# Substitutions in a minibinder against a DUF192 protein

The target was a DUF192 domain-containing protein from an unclassified Candidatus Micrarchaeota organism, possibly one domain of a longer chain.

Target sequence: MAKILLNNKRIIAKDALIAKTFLQKMRGLMFRRKAVPIWFEFLWERRWAIHSFFVPFPFDAVFVDAEGRVVDAAERIMPFTMRITPKKSCKFLLELPAGSVGKFKIRKGDNISVLL

Starting 88-residue minibinder: QHSSEFLFKLFREAMYLFFKGIFSGGGGEEDEEIIERIIKLIERLIEHMPEEDRRHAREKLRRARERRDRDKLLIILYMVLMKVLLDE

Modelled complex:
């Protein structure tokens, strides 16, 4: 479990899951009752598309580069969306409950920090 | 963009190997066979990627293979499969 900080100051998730194992990465939000914050590291920095198959609720996705900067965000991704592709290359993904991007005013260029 | 049938067969093989990789961690001869099939499927999927991605994927595969890291091999299979299937 980890804290996620916006601009090294504001906590935007207190108990985020860190997806490390294959099972954690493959599962993500699938087959959950509600969205939980999840931090995901991709294998290398690239435009990694994601999907929302078997995710029964809308959620927000924040795409982060290797330096911790927000490069894109997708708000209110609906269940069973085939493909969501970030506009720029990313190394990390932060999945959040729907509305989080608006609530915390997460914008391109913001810094995302993870505290274990 | 090859035939949908070809990609579907690769997807089915990957689903089988995800299942076997999760539930058959008992070691021995069968476990080694599953690991080799995972590696071979990753290699086939890599050939469907742009050249830049192939280099990165091959390096990740080489390291995971050297370390005999089955969890990492499954991560590589999953992410490479999704990249091939979802890129457009």
């Amino acid at each position: 479990m980890a804290k996620i900080l916006l601009n090294n100051k504001r906590i935007i998730a207190k108990d985020a899951l860190i997806a490390k194992t294959f099972l954690q990465k493959m599962r993500g939000l699938m087959f959950r009752r509600k969205a939980v914050p999840i931090w995901f590291e991709f294998l290398w920095e690239r435009r990694w598309a994601i999907h929302s198959f078997f995710v029964p609720f809308p959620f927000d996705a924040v795409f982060v580069d290797a330096e911790g900067r927000v490069v894109d965000a997708a708000e209110r991704i609906m269940p069973f969306t085939m493909r969501i592709t970030p506009k720029k290359s990313c190394k990390f993904l932060l999945e959040l409950p729907a509305g989080s991007v608006g609530k915390f005013k997460i914008r391109k260029g913001d810094n995302i920090s993870v505290l274990l | 963009q090859h035939s949908s049938e070809f990609l579907f067969k690769l997807f089915r093989e990957a689903m089988y190997l995800f299942f076997k990789g999760i539930f058959s961690g008992g070691g021995g001869e069968e476990d080694e066979e599953i690991i080799e099939r995972i590696i071979k499927l990753i290699e086939r999927l890599i050939e469907h990627m742009p050249e830049e991605d192939r280099r990165h994927a091959r390096e990740k595969l080489r390291r995971a293979r050297e370390r005999r890291d089955r969890d990492k091999l499954l991560i590589i299979l999953y992410m490479v499969l999704m990249k091939v299937l979802l890129d457009e």

The site combined a helical patch, including target F22, L23, K25 and M26, with a mostly loop stretch from F42 to H51 and the loop residue R83. The binder met it with helices 1, 3 and 4.

All structures and binding effects were computed with a model, and none was measured. Each design was made from, and compared with, the best so far, called the template. Substitutions always refer to the binder.

## 1. Position 71

D to M at position 71 made predicted affinity fall sharply. In helix 4, D71 had packed against target T21 and F22 and hydrogen-bonded to the F22 backbone. Methionine's side chain cannot replicate that bond, which may explain why the model found no reliable binding mode.

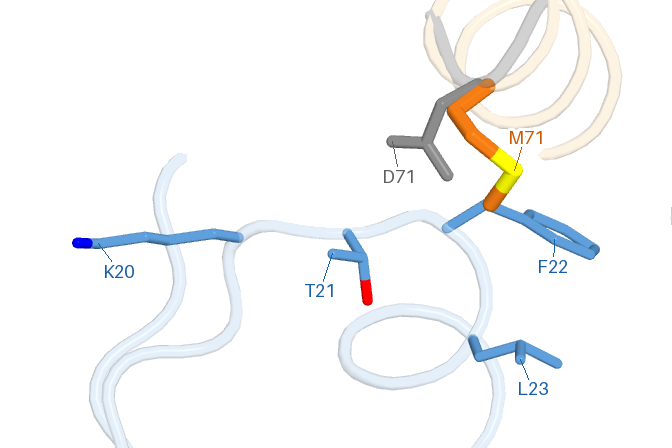
D to M at position 71, overlaid on the template's pose near target T21 and F22, with the old side chain gray, the new one orange and target residues blue. The close-ups each come from a single predicted structure, whose polar contacts are dashed; only those that persist from model to model count as bonds in the text.

## 2. Position 75

With I to L at position 75, the binder was predicted to bind far more weakly. I75, in helix 4, had rested against target T21, F22 and K25. Leucine is equally large but branches farther from the backbone, so shape may have been behind the uncertain docking.

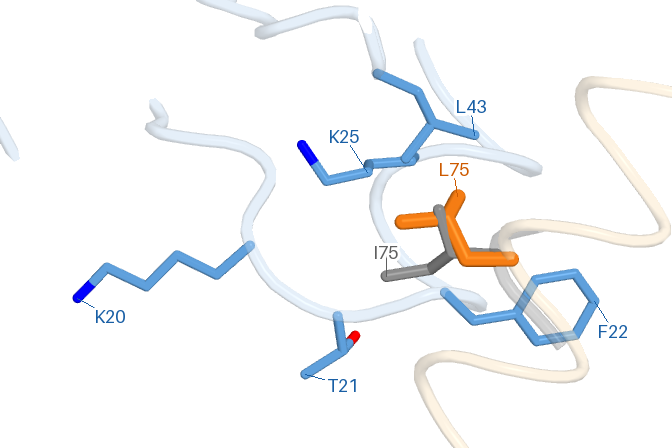
I to L at position 75, near target T21, F22 and K25.

## 3. Positions 18, 74, 76 and 79

Combining F to N at position 18, L to F at 74, I to T at 76 and M to A at 79 was computed to be strongly unfavorable. Binder F18 and L74 had packed against target F22, I76 against L43, and M79 against F40, F42, L43 and W48. The complex became uncertain, plausibly through lost hydrophobic packing, though no single substitution could be blamed.

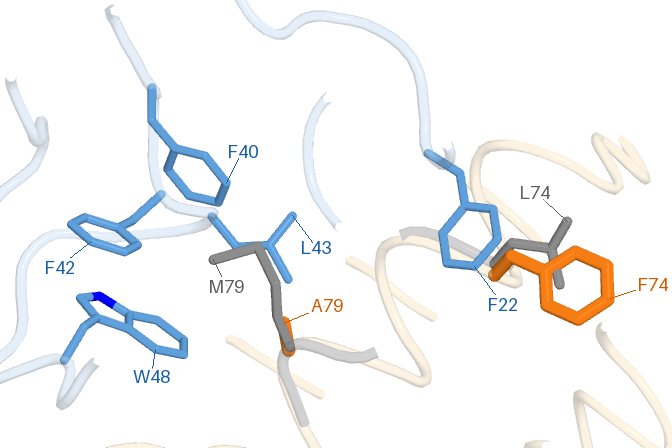
M to A at position 79 and L to F at 74, overlaid on the template's pose near target F22, L43 and W48.

## 4. Position 83

Predicted affinity rose with K to Q at position 83. This helix 4 lysine had touched target W48 and bonded to the R47 backbone, but its positive charge lay close to target R46. Neutral glutamine hydrogen-bonded to R46 and the A49 backbone, packing against both residues and W48. Replacing repulsion with a hydrogen bond probably helped. Target R46 also traded its salt bridge with binder E52 for one with D87. This design became the template.

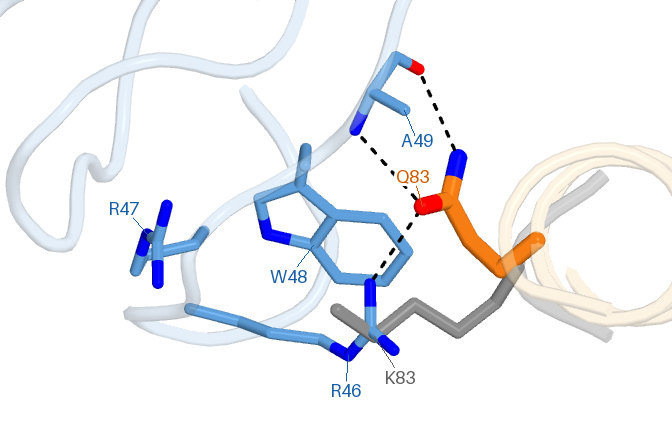
K to Q at position 83, beside target R46, W48 and A49.

## 5. Position 49

M to V at position 49 lowered predicted affinity. The methionine had reached from a binder loop to target W44, whereas valine, presumably too short, made no lasting contact. Binder Q83 also stopped packing against target A49.

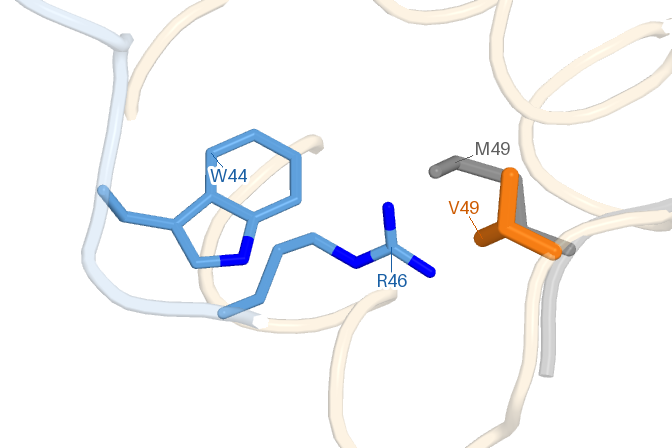
M to V at position 49, near target W44 and R46.

## 6. Positions 71, 78, 86 and 87

A design with D to S at position 71, Y to A at 78, L to D at 86 and D to Y at 87 ranked far lower and could not be placed reliably. These helix 4 substitutions altered both ends of the interface. Binder D71 and Y78 had contacted target F22, L86 had packed against A49 and I50, and D87 had paired with R46.

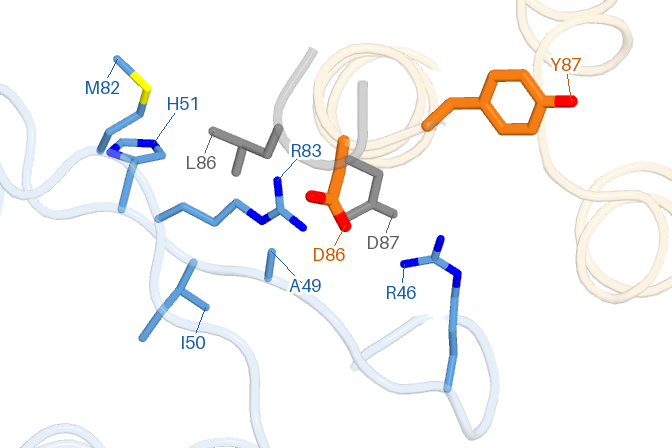
L to D at position 86 and D to Y at 87, overlaid on the template's pose near target R46, A49 and I50.

## 7. Position 18

After F to Y at position 18, predicted affinity decreased. The helix 1 ring still met target F22 and now reached L23, while binder I22 lost contact with both. The added hydroxyl may have suited this nonpolar patch poorly.

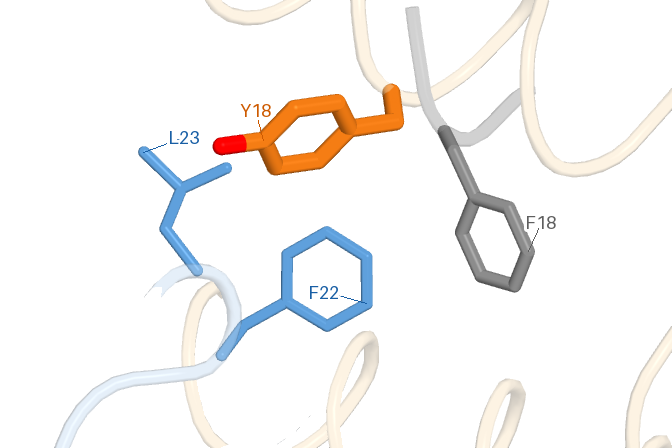
F to Y at position 18, beside target F22 and L23.

## 8. Position 40

K to E at position 40 left predicted affinity essentially unchanged, and the template was kept. Neither side chain at this helix 2 position engaged the target, consistent with the charge reversal mattering little.

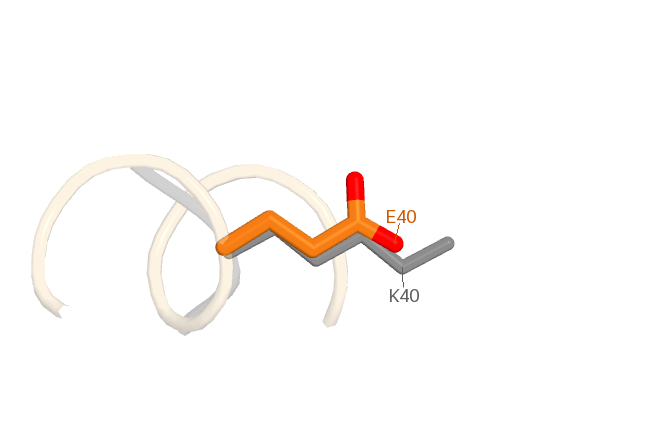
K to E at position 40, with no target residue close enough to draw.

## 9. Position 22

The design with I to G at position 22 ranked about level with the template, which stayed. The helix 1 isoleucine had packed against target F22 and L23, and glycine only grazed them. That packing apparently contributed little.

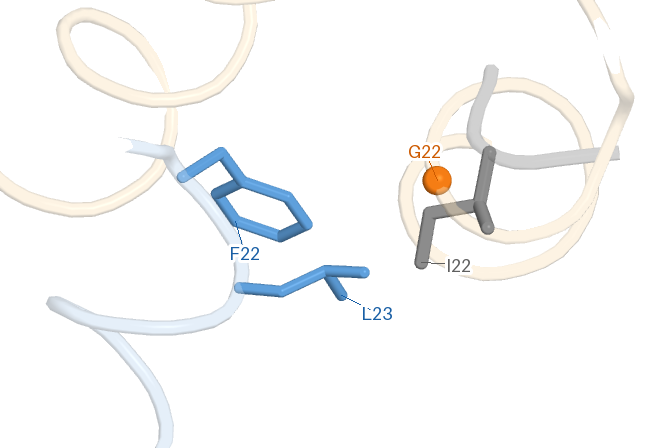
I to G at position 22, near target F22 and L23.

## 10. Positions 60, 75, 86 and 88

Together, K to R at position 60, I to L at 75, L to K at 86 and E to T at 88 caused a steep fall in predicted affinity, with no dependable pose. Binder K60 had bonded to the target L43 backbone, and E88 had paired with target R83, near which K86 would add like charge. Leucine at 75 had already been very unfavorable alone, so the others' effects remained unknown.

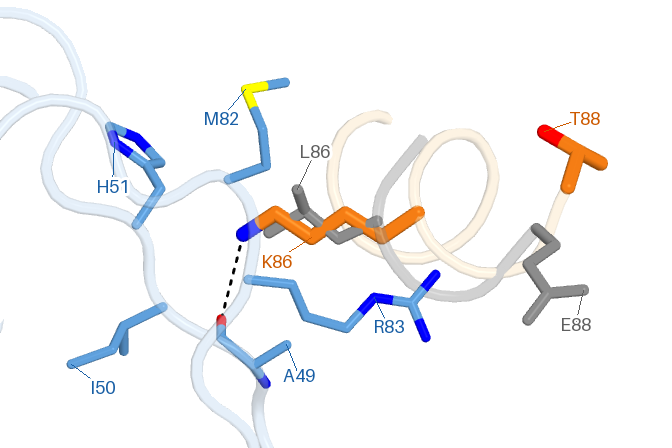
L to K at position 86 and E to T at 88, near target A49, I50 and R83.

## 11. Positions 18, 53, 56 and 71

F to M at position 18, D to W at 53, H to L at 56 and D to W at 71 gave a design predicted to bind much more weakly. Binder D53 and H56, in helix 3, had contacted target W44, while F18 and D71 had met F22. Losing both aspartates' polar bonds could explain the unresolved binding mode.

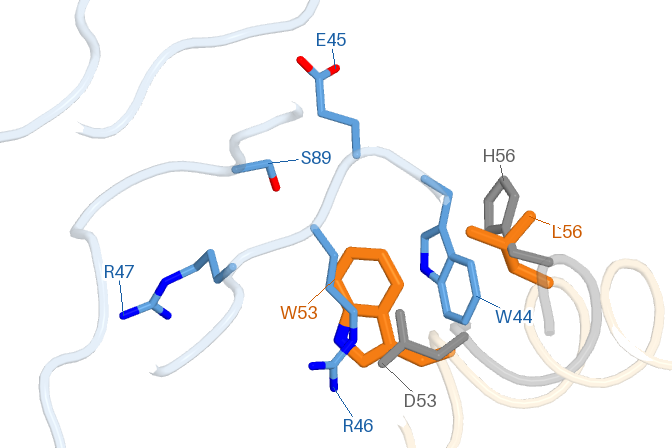
D to W at position 53 and H to L at 56, near target W44 and R46.

## 12. Position 53

On its own, D to F at position 53 was computed to be highly unfavorable. D53 had hydrogen-bonded to target W44 and formed a salt bridge with R46. A bulky, uncharged ring can do neither, a likely reason the model no longer docked the binder convincingly.

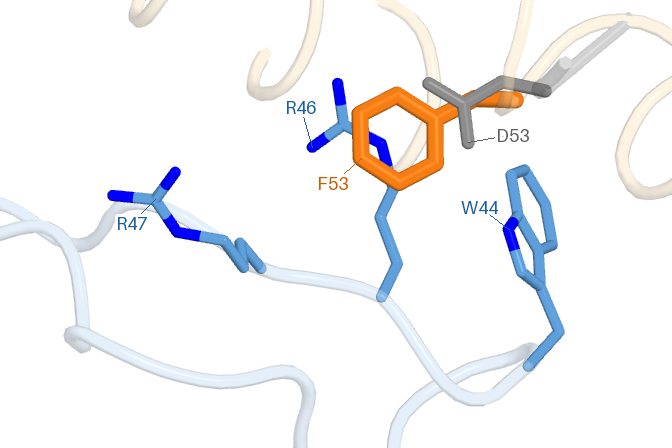
D to F at position 53, overlaid on the template's pose near target W44 and R46.

## 13. Positions 71, 74, 79 and 83

Predicted affinity fell greatly with D to L at position 71, L to F at 74, M to F at 79 and Q to N at 83. No trustworthy complex emerged. Binder D71's bond to target F22 was forfeited, the rings may have crowded F22 and L43, and the shorter asparagine may have missed R46 and A49.

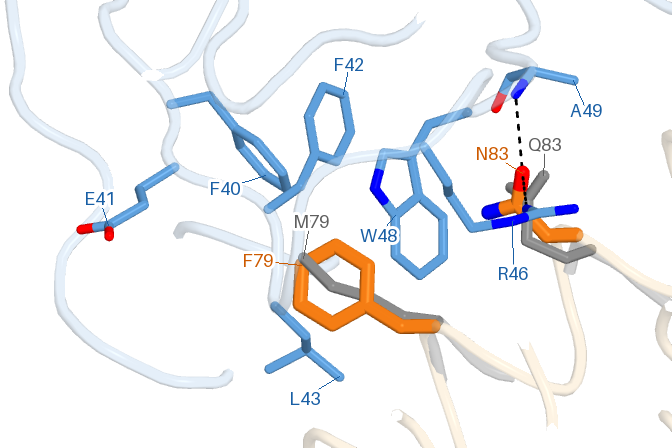
M to F at position 79 and Q to N at 83, near target L43, R46 and W48.

## 14. Positions 60, 74, 83 and 86

K to S at position 60, L to F at 74, Q to E at 83 and L to K at 86 ranked far below the template, leaving the pose in doubt. Glutamate might complement target R46, but it lacks the amide donor of binder Q83. Its effect was inseparable from the changes facing target L43, F22 and I50.

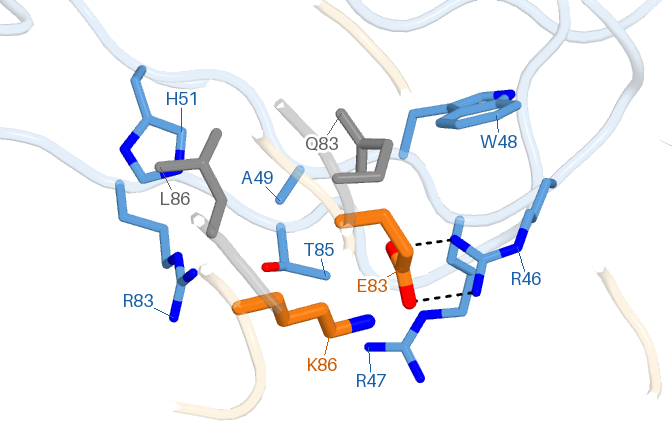
Q to E at position 83 and L to K at 86, near target R46, A49 and R83.

## 15. Positions 21, 24, 44 and 79

With G to S at position 21, S to I at 24, R to K at 44 and M to Q at 79, predicted affinity held roughly steady. Only position 79 had steady target contacts. Glutamine kept methionine's packing against target F42, L43 and W48, lost K25, and bonded to the L43 backbone, perhaps an even trade. None was carried forward.

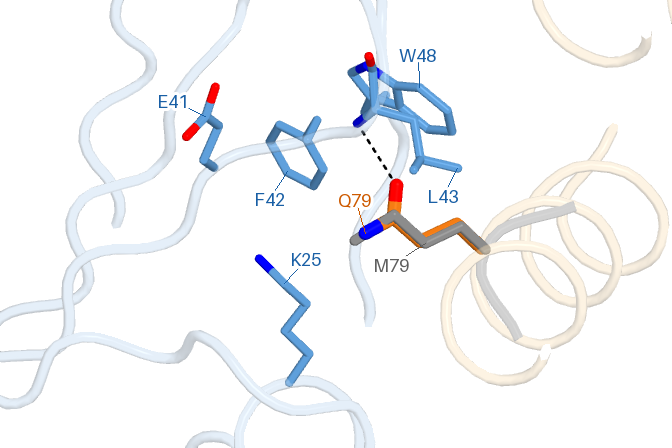
M to Q at position 79, beside target F42, L43 and W48.

## 16. Positions 74, 78, 82 and 86

Predicted affinity decreased for L to G at position 74, Y to F at 78, M to V at 82 and L to A at 86. Binder F78 still packed against target F22 and M26, and position 82 remained marginal. However, G74 scarcely reached F22, and A86 lost A49 and I50 while keeping its backbone bond to target R83. Trimming the two leucines was a plausible cause.

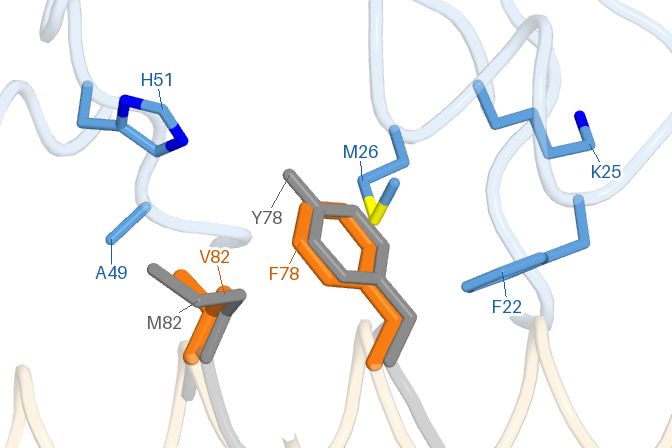
Y to F at position 78 and M to V at 82, near target F22, M26 and H51.

## 17. Positions 18, 34, 75 and 85

A design carrying F to M at position 18, I to L at 34, I to T at 75 and L to I at 85 was predicted to bind more tightly. Binder M18 kept the packing against target F22, T75 only brushed F22, K25 and L43, and positions 34 and 85 made no steady contact. Binder L86 gained packing against target R83, while M79 lost W48. These contacts did not clearly explain the gain or single out a substitution. All four entered the template.

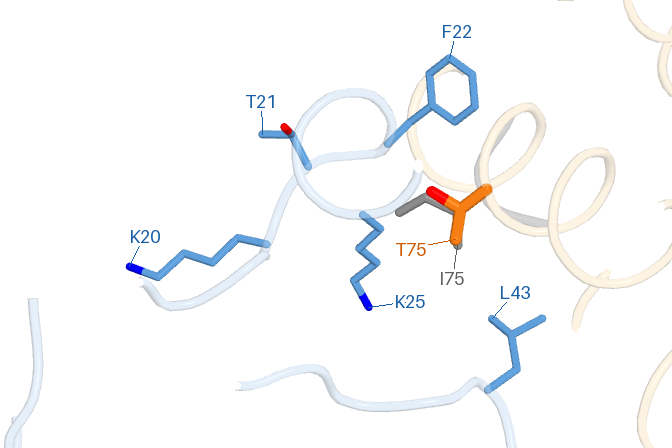
I to T at position 75, near target F22, K25 and L43.

## 18. Positions 18, 53, 82 and 87

The combination of M to I at position 18, D to E at 53, M to H at 82 and D to Y at 87 was computed to be very unfavorable, with no credible pose. Binder M18 had met target F22, and M82 had grazed H51. Both aspartates had formed salt bridges with target R46, so lengthening one and replacing the other with a ring may have disrupted that pairing.

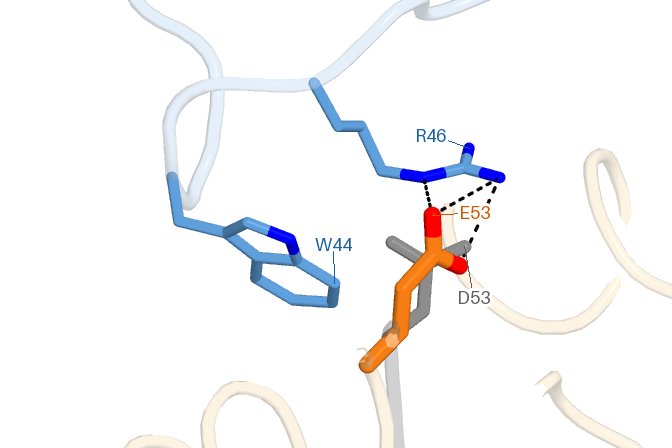
D to E at position 53, near target W44 and R46.

## 19. Position 47

E to A at position 47 made no appreciable difference to predicted affinity and was not kept. This helix 2 position had no persistent target contact before or after.

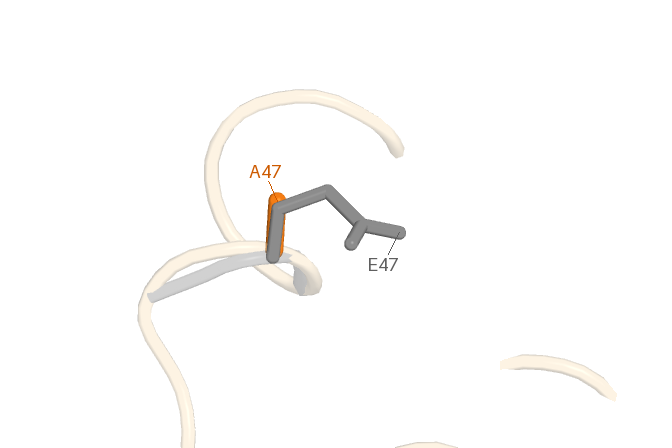
E to A at position 47, with no target residue within drawing range.

## The final design and what the predictions favor

Design 17 was the best overall, ranking far above the start with a confidently modelled interface. It carried Q83 together with M18, L34, T75 and I85.

Final sequence: QHSSEFLFKLFREAMYLMFKGIFSGGGGEEDEELIERIIKLIERLIEHMPEEDRRHAREKLRRARERRDRDKLLTILYMVLMQVILDE

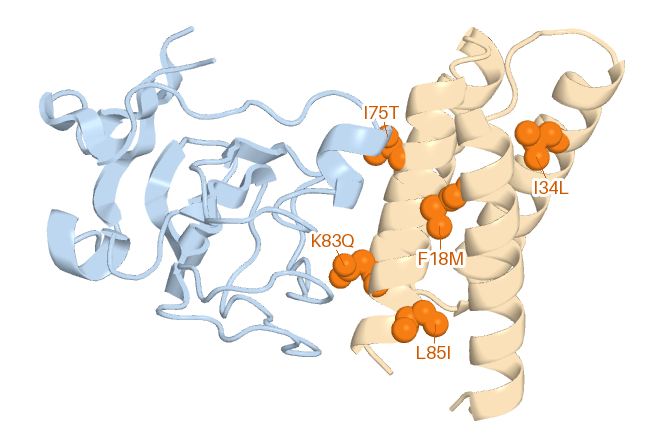
The final complex, with the target pale blue, the binder pale orange and side chains that differ from the start as orange spheres.

Around target F22, the predictions favored hydrophobic cover from binder M18, L74 and Y78, with D71 bonding to the target backbone. Small, branched threonine was accommodated at binder position 75, whereas binder I22 appeared dispensable.

At target W44 and R46, they favored a long nonpolar side chain at binder position 49, aspartate at 53 and a neutral amide at 83. Binder D87, K60 and L86 added a salt bridge to R46, a bond to the L43 backbone and packing from A49 to H51, respectively, although none was tested alone.

The predictions argued against lysine at binder position 83, nonpolar replacements for D53 or D71, leucine at 75, tyrosine at 18 and valine at 49. Overall, they favored nonpolar packing on this target's exposed hydrophobic residues, with acidic or neutral hydrogen-bonding partners around its R46.